# Mutating a nanobody against a Coraliomargarita sinensis protein

The target is the soluble ligand binding domain-containing protein of Coraliomargarita sinensis, or possibly one domain of it.

Target sequence: MVTVLGHGVVEGKEGHYYFKTGYTLRQLLTDGTVELIKYPARVIRIQRESDKKKIISVDRKKLIEDPNIDGFTLKEGDIIYITEPFL

Starting nanobody, numbered sequentially along the chain: QVQLVESGGGLVQAGGSLRLSCAASGATSYIEMMTWFRQAPGKEREFVAAVYLGDGRITYLPSVKGRFTISRDNAKNTVYLQMSSLKPEDTAVYYCGGLWLIDKENGEFYIYWGQGTQVTVSS

Computed backbone of the complex, before any changes:
Amino acid sequence: MVTVLGHGVVEGKEGHYYFKTGYTLRQLLTDGTVELIKYPARVIRIQRESDKKKIISVDRKKLIEDPNIDGFTLKEGDIIYITEPFL
Amino acid sequence: QVQLVESGGGLVQAGGSLRLSCAASGATSYIEMMTWFRQAPGKEREFVAAVYLGDGRITYLPSVKGRFTISRDNAKNTVYLQMSSLKPEDTAVYYCGGLWLIDKENGEFYIYWGQGTQVTVSS
């Protein structure tokens, strides 16, 4: 189970998402599981329960568009922050 | 530096109520979102509720919707979780969390967590 939060997620679609072992952030973002606003922020921030002080940053556009980039395997307890862009 | 301090936990019988508080101190003017998470023994942390401090949007875990209410007091930089109709399965350590925007131009964030407050619901 992971948690997806932030104003980059369509209202009412924030919350918990369940997955099989080996499921990736690319899959979560592209298979219709989580619904995002039209123009979410480019960088996604992930906090892992195993190291809560470290914030992992993933380039959303590169992750989705480049199949040669690692899909970023999700782990239990990951919190995924997807925000609106700043002006 | 930002600090978050939770309070209001305790022992309560099933069907009872508790109000948790989360006081934020430090550079609090850049808070985008305040959250409540909980963690029961042997389980992963679980999202409970969030409030966005700019527009007041609120999101709940489905199993607590209608029983829990998140609210804020901007004058005191404090977020509350009013818990009603408590069940033994609500027993957990409750953590307050916050998402801070520290660099608007580059979109950089800090995430802060409090120390947690124990809620125990007896049957």
């Amino acid at each position: 189970m992971v948690t997806v939060l932030g104003h980059g997620v369509v209202e009412g679609k924030e919350g918990h998402y369940y997955f099989k072992t080996g499921y990736t952030l690319r899959q979560l973002l592209t298979d219709g599981t989580v619904e995002l606003i039209k123009y979410p922020a480019r960088v996604i921030r992930i906090q892992r329960e195993s190291d809560k002080k470290k914030i992992i940053s993933v380039d959303r556009k590169k992750l989705i568009e480049d199949p040669n980039i690692d899909g970023f395997t999700l782990k239990e307890g990951d919190i995924i922050y997807i925000t609106e862009p700043f002006l | 530096q930002v600090q978050l301090v939770e309070s209001g936990g305790g022992l309560v019988q099933a069907g009872g109520s508790l109000r948790l508080s989360c006081a934020a101190s430090g550079a609090t003017s850049y808070i985008e979102m305040m959250t409540w998470f909980r963690q029961a023994p042997g389980k992963e942390r679980e999202f409970v509720a969030a409030v966005y401090l700019g527009d007041g949007r609120i999101t709940y875990l489905p199993s607590v919707k209608g029983r829990f209410t998140i609210s804020r007091d901007n004058a005191k930089n404090t977020v509350y979780l009013q818990m009603s109709s408590l069940k033994p399965e609500d027993t957990a350590v409750y953590y307050c969390g916050g998402l801070w925007l520290i660099d608007k131009e580059n979109g950089e964030f800090y995430i802060y967590w409090g120390q947690g407050t124990q809620v125990t619901v007896s049957s």

Every structure and outcome here is computed, and none comes from measurement.

## E to Y at position 32

The binder's E32, in CDR1, has no lasting contact with the target. What happens when it becomes tyrosine?

Result: Predicted binding is much stronger, and this mutant becomes the working design. Y32 rests against target T83, E84 and F86 and hydrogen-bonds to E84 and the H7 backbone. Binder R45 also gains hydrogen bonds to target Q47 and the G77 backbone. Tyrosine probably helps by bridging separate target loops, and removing a negative charge near E84 may contribute.

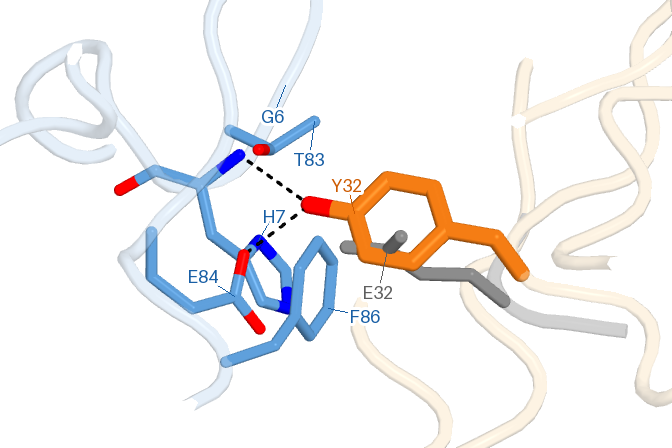
E to Y at position 32, with the old side chain gray, the new one orange, and target H7, T83, E84 and F86 blue. Each close-up shows one of several predicted models, with close polar atoms joined by dashes; the text goes by what most predictions agree on, which may be fewer bonds.

## Y to T at position 52

In CDR2, Y52 lies against target G6, H7 and E14, hydrogen-bonding to E14 and the G6 backbone. How does threonine compare?

Result: The mutant ranks lower, so Y52 stays. T52 touches and hydrogen-bonds to target H7 alone, and is probably too short to reach tyrosine's other partners.

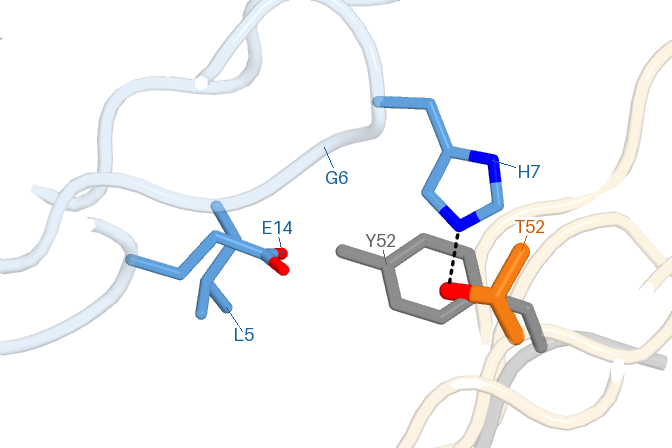
Y to T at position 52, beside target G6, H7 and E14.

## Y to E at position 32, D to S at 55, R to H at 57, E to Y at 108

Binder Y32 links target H7 and E84. In CDR2, D55 and R57 hydrogen-bond to H7, and R57 also touches target E11 and forms a salt bridge with E14. In CDR3, E108 grazes target R45. What do these mutations do together?

Result: Computed binding drops sharply, and none is kept. The mutant cannot be placed reliably on the target, so its contacts are unknown. Disturbing several partners of H7 at once is a plausible cause.

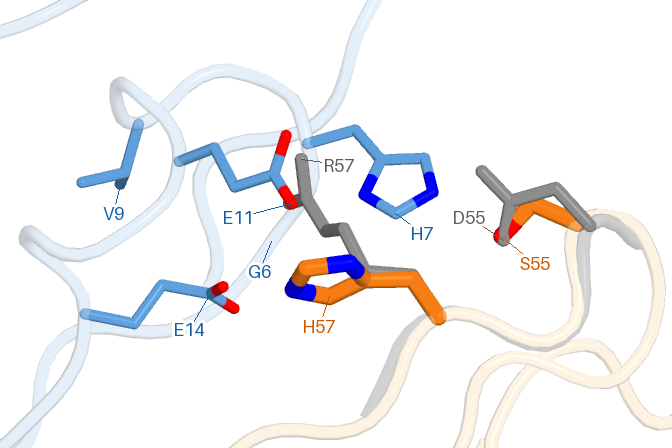
R to H at position 57 and D to S at 55, overlaid on the earlier design's pose near target H7, E11 and E14.

## L to R at position 101

L101 in CDR3 leans on target F86. What does arginine do in its place?

Result: Predicted affinity is higher, and R101 joins the working design. It meets the same F86, so the contacts do not explain the gain.

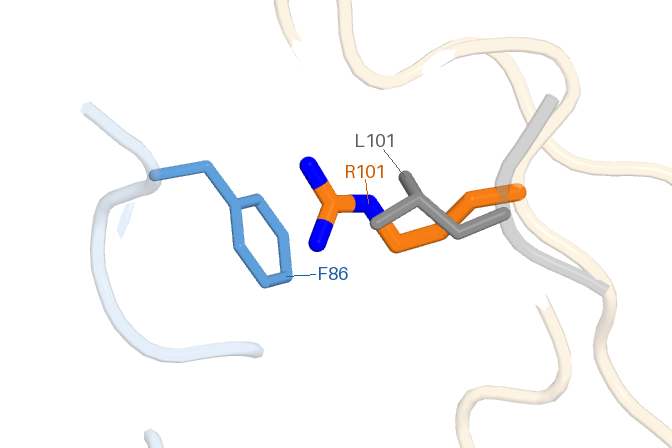
L to R at position 101, next to target F86.

## Y to R at position 32, R to L at 101, F to W at 109, I to E at 111

Binder Y32 bonds to target H7 and E84, and shares target F86 with R101 and F109 of CDR3. F109 also meets target R45, while binder I111 sits against target Q47, I55 and Y81. How does this combination fare?

Result: It ranks far lower and is discarded. No dependable binding arrangement emerges. Losing Y32 and placing a charge near target I55 and Y81 could both hurt, but their effects cannot be separated.

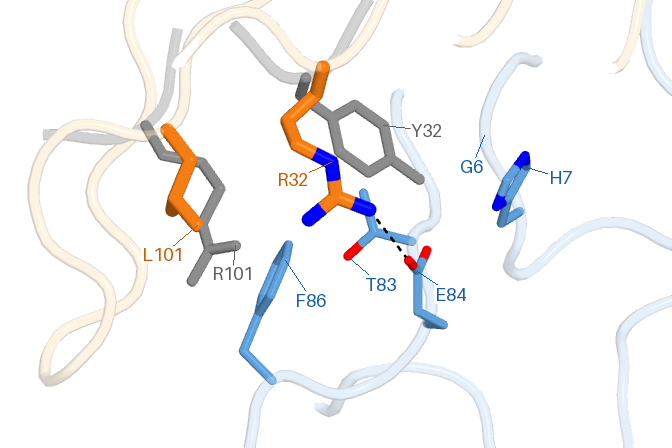
Y to R at position 32 and R to L at 101, with target H7, E84 and F86.

## N to T at position 106, G to D at 107, Y to Q at 110, I to Q at 111

Along CDR3, N106 has no regular partner, the G107 backbone hydrogen-bonds to target R45, and Y110 skims target I55. Binder I111 contacts target Q47, I55 and Y81. What follows from changing this stretch?

Result: Predicted binding is improved, and all four mutations enter the working design. D107 keeps the backbone bond, adds a salt bridge to target R45 and touches target F86, which binder Y32 and F109 no longer meet. Q110 hydrogen-bonds to the target's K53 backbone. Q111 stays against target Q47 and I55 and hydrogen-bonds to Y81, while T106 finds no steady partner. The new polar pairings probably help, though no single mutation can be credited.

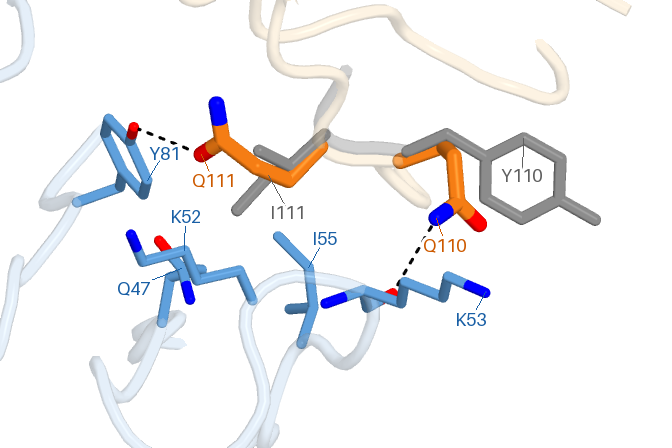
I to Q at position 111 and Y to Q at 110, among target Q47, K53, I55 and Y81.

## Y to E at position 32, R to L at 101, K to R at 104, F to W at 109

Binder Y32 spans target H7, T83 and E84. In CDR3, R101 contacts target F86, K104 brushes it, and F109 lies on target R45 and T83. What is the combined effect of replacing them?

Result: Predicted binding is weaker, and the working design stands. L101, R104 and W109 all touch target F86. E32 still meets target H7 and T83 but has no bond to E84, and binder Q110 and W113 lose hydrogen bonds. Undoing two earlier gains probably outweighs any added packing.

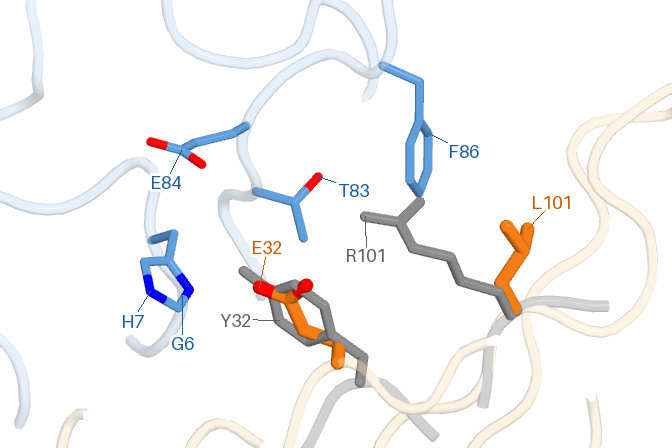
Y to E at position 32 and R to L at 101, near target H7, T83, E84 and F86.

## Y to L at position 32

Binder Y32 combines packing against target T83 and E84 with hydrogen bonds to E84 and the H7 backbone. What if leucine sits here?

Result: Computed binding goes down, so Y32 remains. L32 contacts target F86 instead and makes neither bond, suggesting that hydrophobic bulk alone cannot do tyrosine's job.

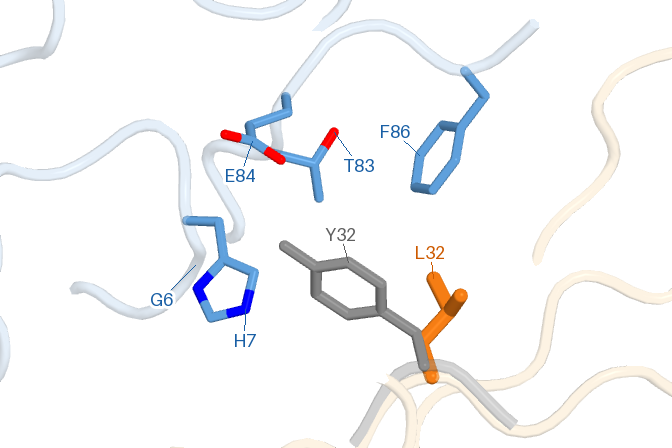
Y to L at position 32, with target H7, T83, E84 and F86.

## Y to E at position 32, R to G at 101, K to R at 104, Q to S at 111

Binder Y32 bridges target H7 and E84, while binder R101 and, faintly, K104 touch target F86. Binder Q111 meets target Q47, I55 and Y81. Where does this mutant rank?

Result: It ranks much lower and is set aside. E32 only grazes target T83, G101 has no stable contact, and R104 rests on target F86. S111 touches target I55 and bonds to Q47 instead of Y81. Losses at several sites probably add up.

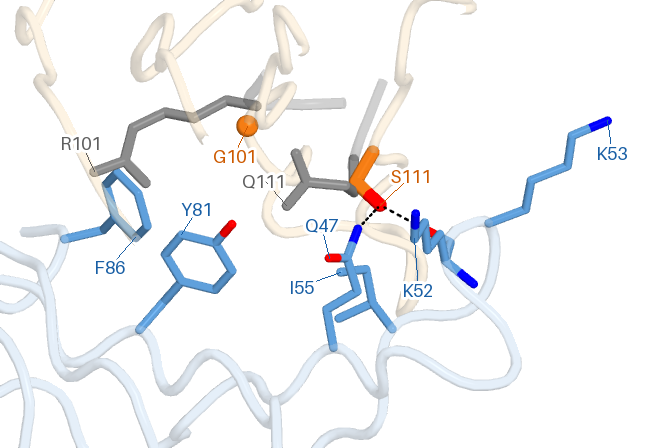
Q to S at position 111 and R to G at 101, with target Q47, I55, Y81 and F86.

## L to Y at position 99, R to N at 101, D to S at 103, Q to H at 111

Within CDR3, L99 touches target Y81 and Q111 hydrogen-bonds to it. Binder R101 meets target F86, and binder D103 has no consistent contact. How does the interface respond?

Result: Predicted affinity is lower, and the mutations are dropped. Y99 reaches target I55 as well as Y81, and H111 preserves the Y81 bond, but neither N101 nor S103 engages the target. Binder D107 loses its salt bridge and Q110 its bond to target K53, hinting that CDR3 has shifted.

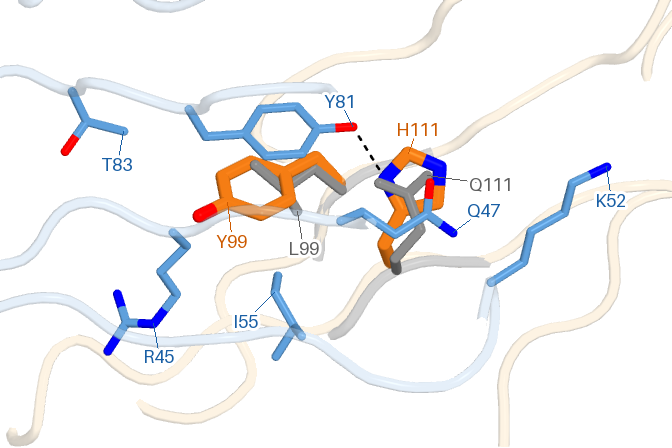
Q to H at position 111 and L to Y at 99, beside target Q47, I55 and Y81.

## Y to E at position 32

Binder Y32 contacts target H7, T83 and E84. What happens if it alone reverts to glutamate?

Result: Predicted binding is reduced, and tyrosine is retained. E32 merely brushes target T83, with both hydrogen bonds gone. The tyrosine bridge appears to matter with the altered CDR3 too.

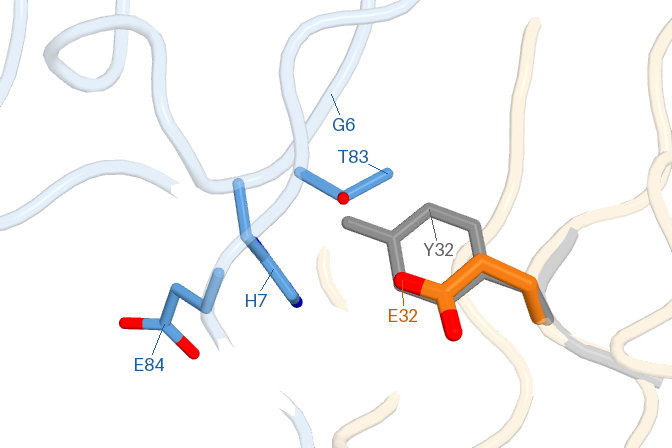
Y to E at position 32, facing target H7, T83 and E84.

## Y to R at position 52

Binder Y52 covers target G6 and H7 and bonds to E14 and the G6 backbone. What does a positive charge do here?

Result: The mutant ranks lower and is not adopted. R52 touches target H7 and forms a salt bridge with target E84, which apparently does not repay the lost bonds to G6 and E14.

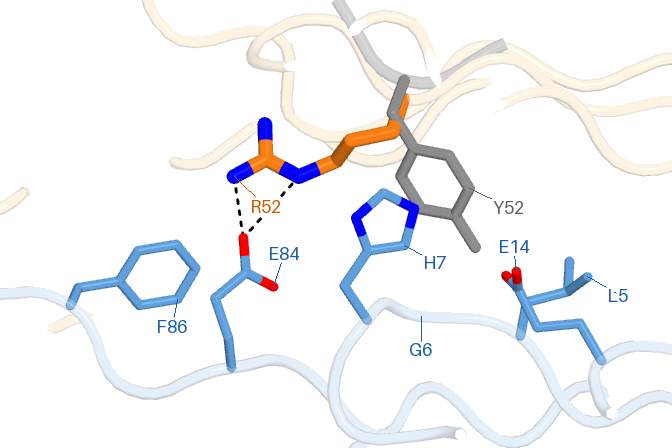
Y to R at position 52, among target G6, H7, E14 and E84.

## R to P at position 57

Binder R57 hydrogen-bonds to target H7, touches E11 and pairs with the charge of E14. How does proline fare?

Result: Predicted binding weakens, so R57 stays. P57 retains only the contact with target E11, and binder D55 lets go of target H7. Proline offers neither a charge nor a hydrogen-bond donor, and may also reshape CDR2.

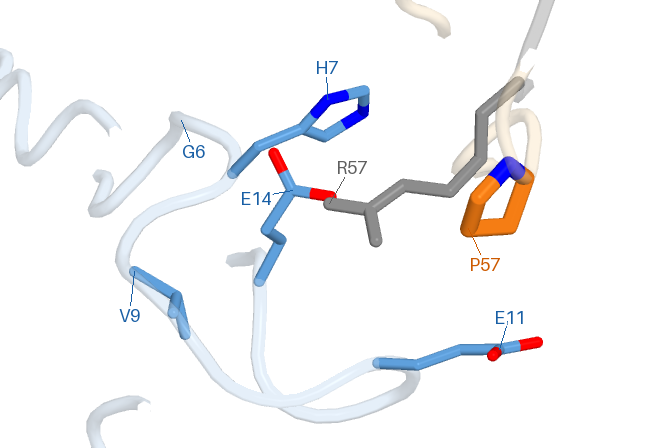
R to P at position 57, near target H7, E11 and E14.

## Y to Q at position 52

Binder Y52 hydrogen-bonds to target E14 and the G6 backbone. What changes with glutamine?

Result: Computed binding falls, and the working design keeps Y52. Q52 lies against target G6 and H7, bonding to the side chain and backbone of H7. Like threonine and arginine, it lacks the bonds to G6 and E14, a likely shared weakness.

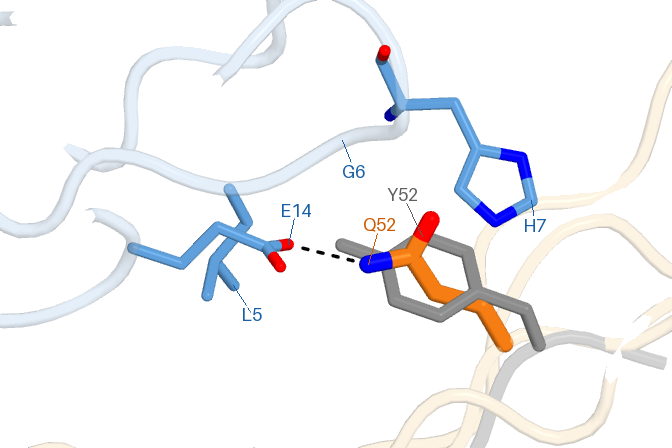
Y to Q at position 52, with target G6, H7 and E14.

## L to W at position 99

Binder L99, near the start of CDR3, rests on target Y81. What is the effect of tryptophan?

Result: Predicted affinity is far lower, so leucine stays. W99 reaches target R45, I55 and Y81. However, binder Q110 loses its bond to target K53, and binder Q111 trades its packing against target Q47 and I55 for a hydrogen bond to Q47. The large ring probably crowds its neighbors.

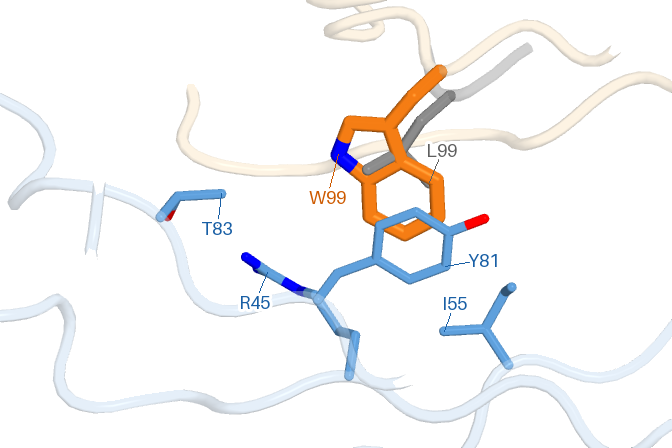
L to W at position 99, beside target R45, I55 and Y81.

## K to Y at position 104

K104 in CDR3 makes only glancing contact with target F86. What does tyrosine do here?

Result: Predicted binding is essentially unchanged, and K104 is kept. Y104 settles against F86, but this extra contact seems to bring little net benefit.

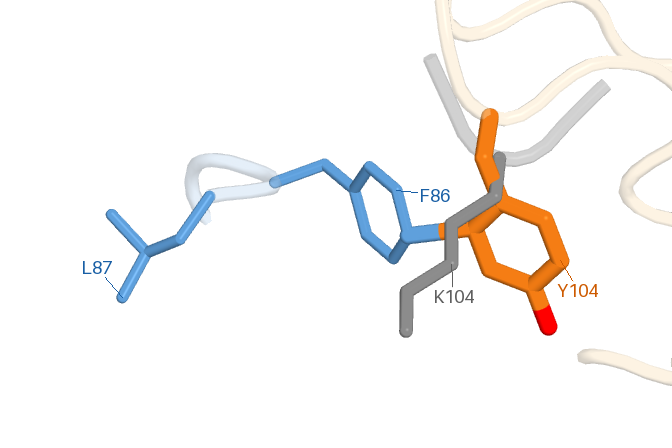
K to Y at position 104, near target F86 and L87.

## The resulting design

The best design carries E to Y at position 32, L to R at 101, N to T at 106, G to D at 107, Y to Q at 110 and I to Q at 111. It ranks far higher than the starting nanobody, and its interface is modelled with confidence.

Final sequence: QVQLVESGGGLVQAGGSLRLSCAASGATSYIYMMTWFRQAPGKEREFVAAVYLGDGRITYLPSVKGRFTISRDNAKNTVYLQMSSLKPEDTAVYYCGGLWRIDKETDEFQQYWGQGTQVTVSS

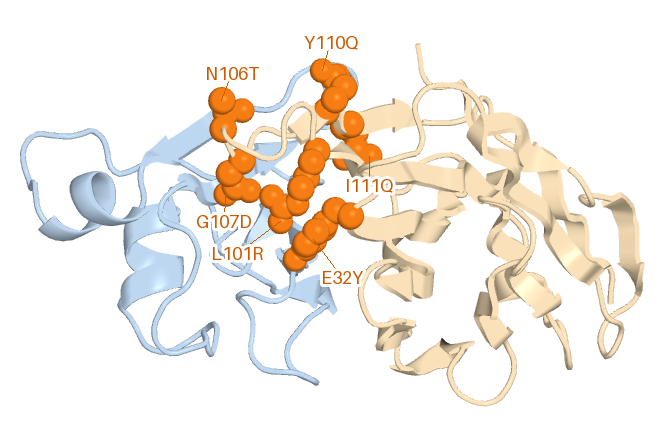
The whole final complex, with the target pale blue, the binder pale orange, and side chains that differ from the start as orange spheres.

## What does this target want from a binder?

The predictions favor tyrosine at binder positions 32 and 52, where it both packs and hydrogen-bonds: Y32 links target H7 to E84, and Y52 links target G6 to E14. Nearby, they favor arginine at 57, which pairs with E14 and joins binder D55 in holding H7.

In CDR3, they favor a moderately sized hydrophobic residue at 99 against target Y81, and arginine over leucine at 101. The polar set of T106, D107, Q110 and Q111 is favored as a group, with the last three bonding to target R45, K53 and Y81. Binder M33, F37, F47 and W113 cover a strand surface that includes target T3, L5 and I79, although no mutant tests them.

The predictions argue against glutamate or leucine at 32, threonine, arginine or glutamine at 52, proline at 57 and tryptophan at 99. Extra packing on target F86 shows no clear benefit, and new contacts tend not to pay when they cost the hydrogen bonds made by Y32, Y52 or Q110.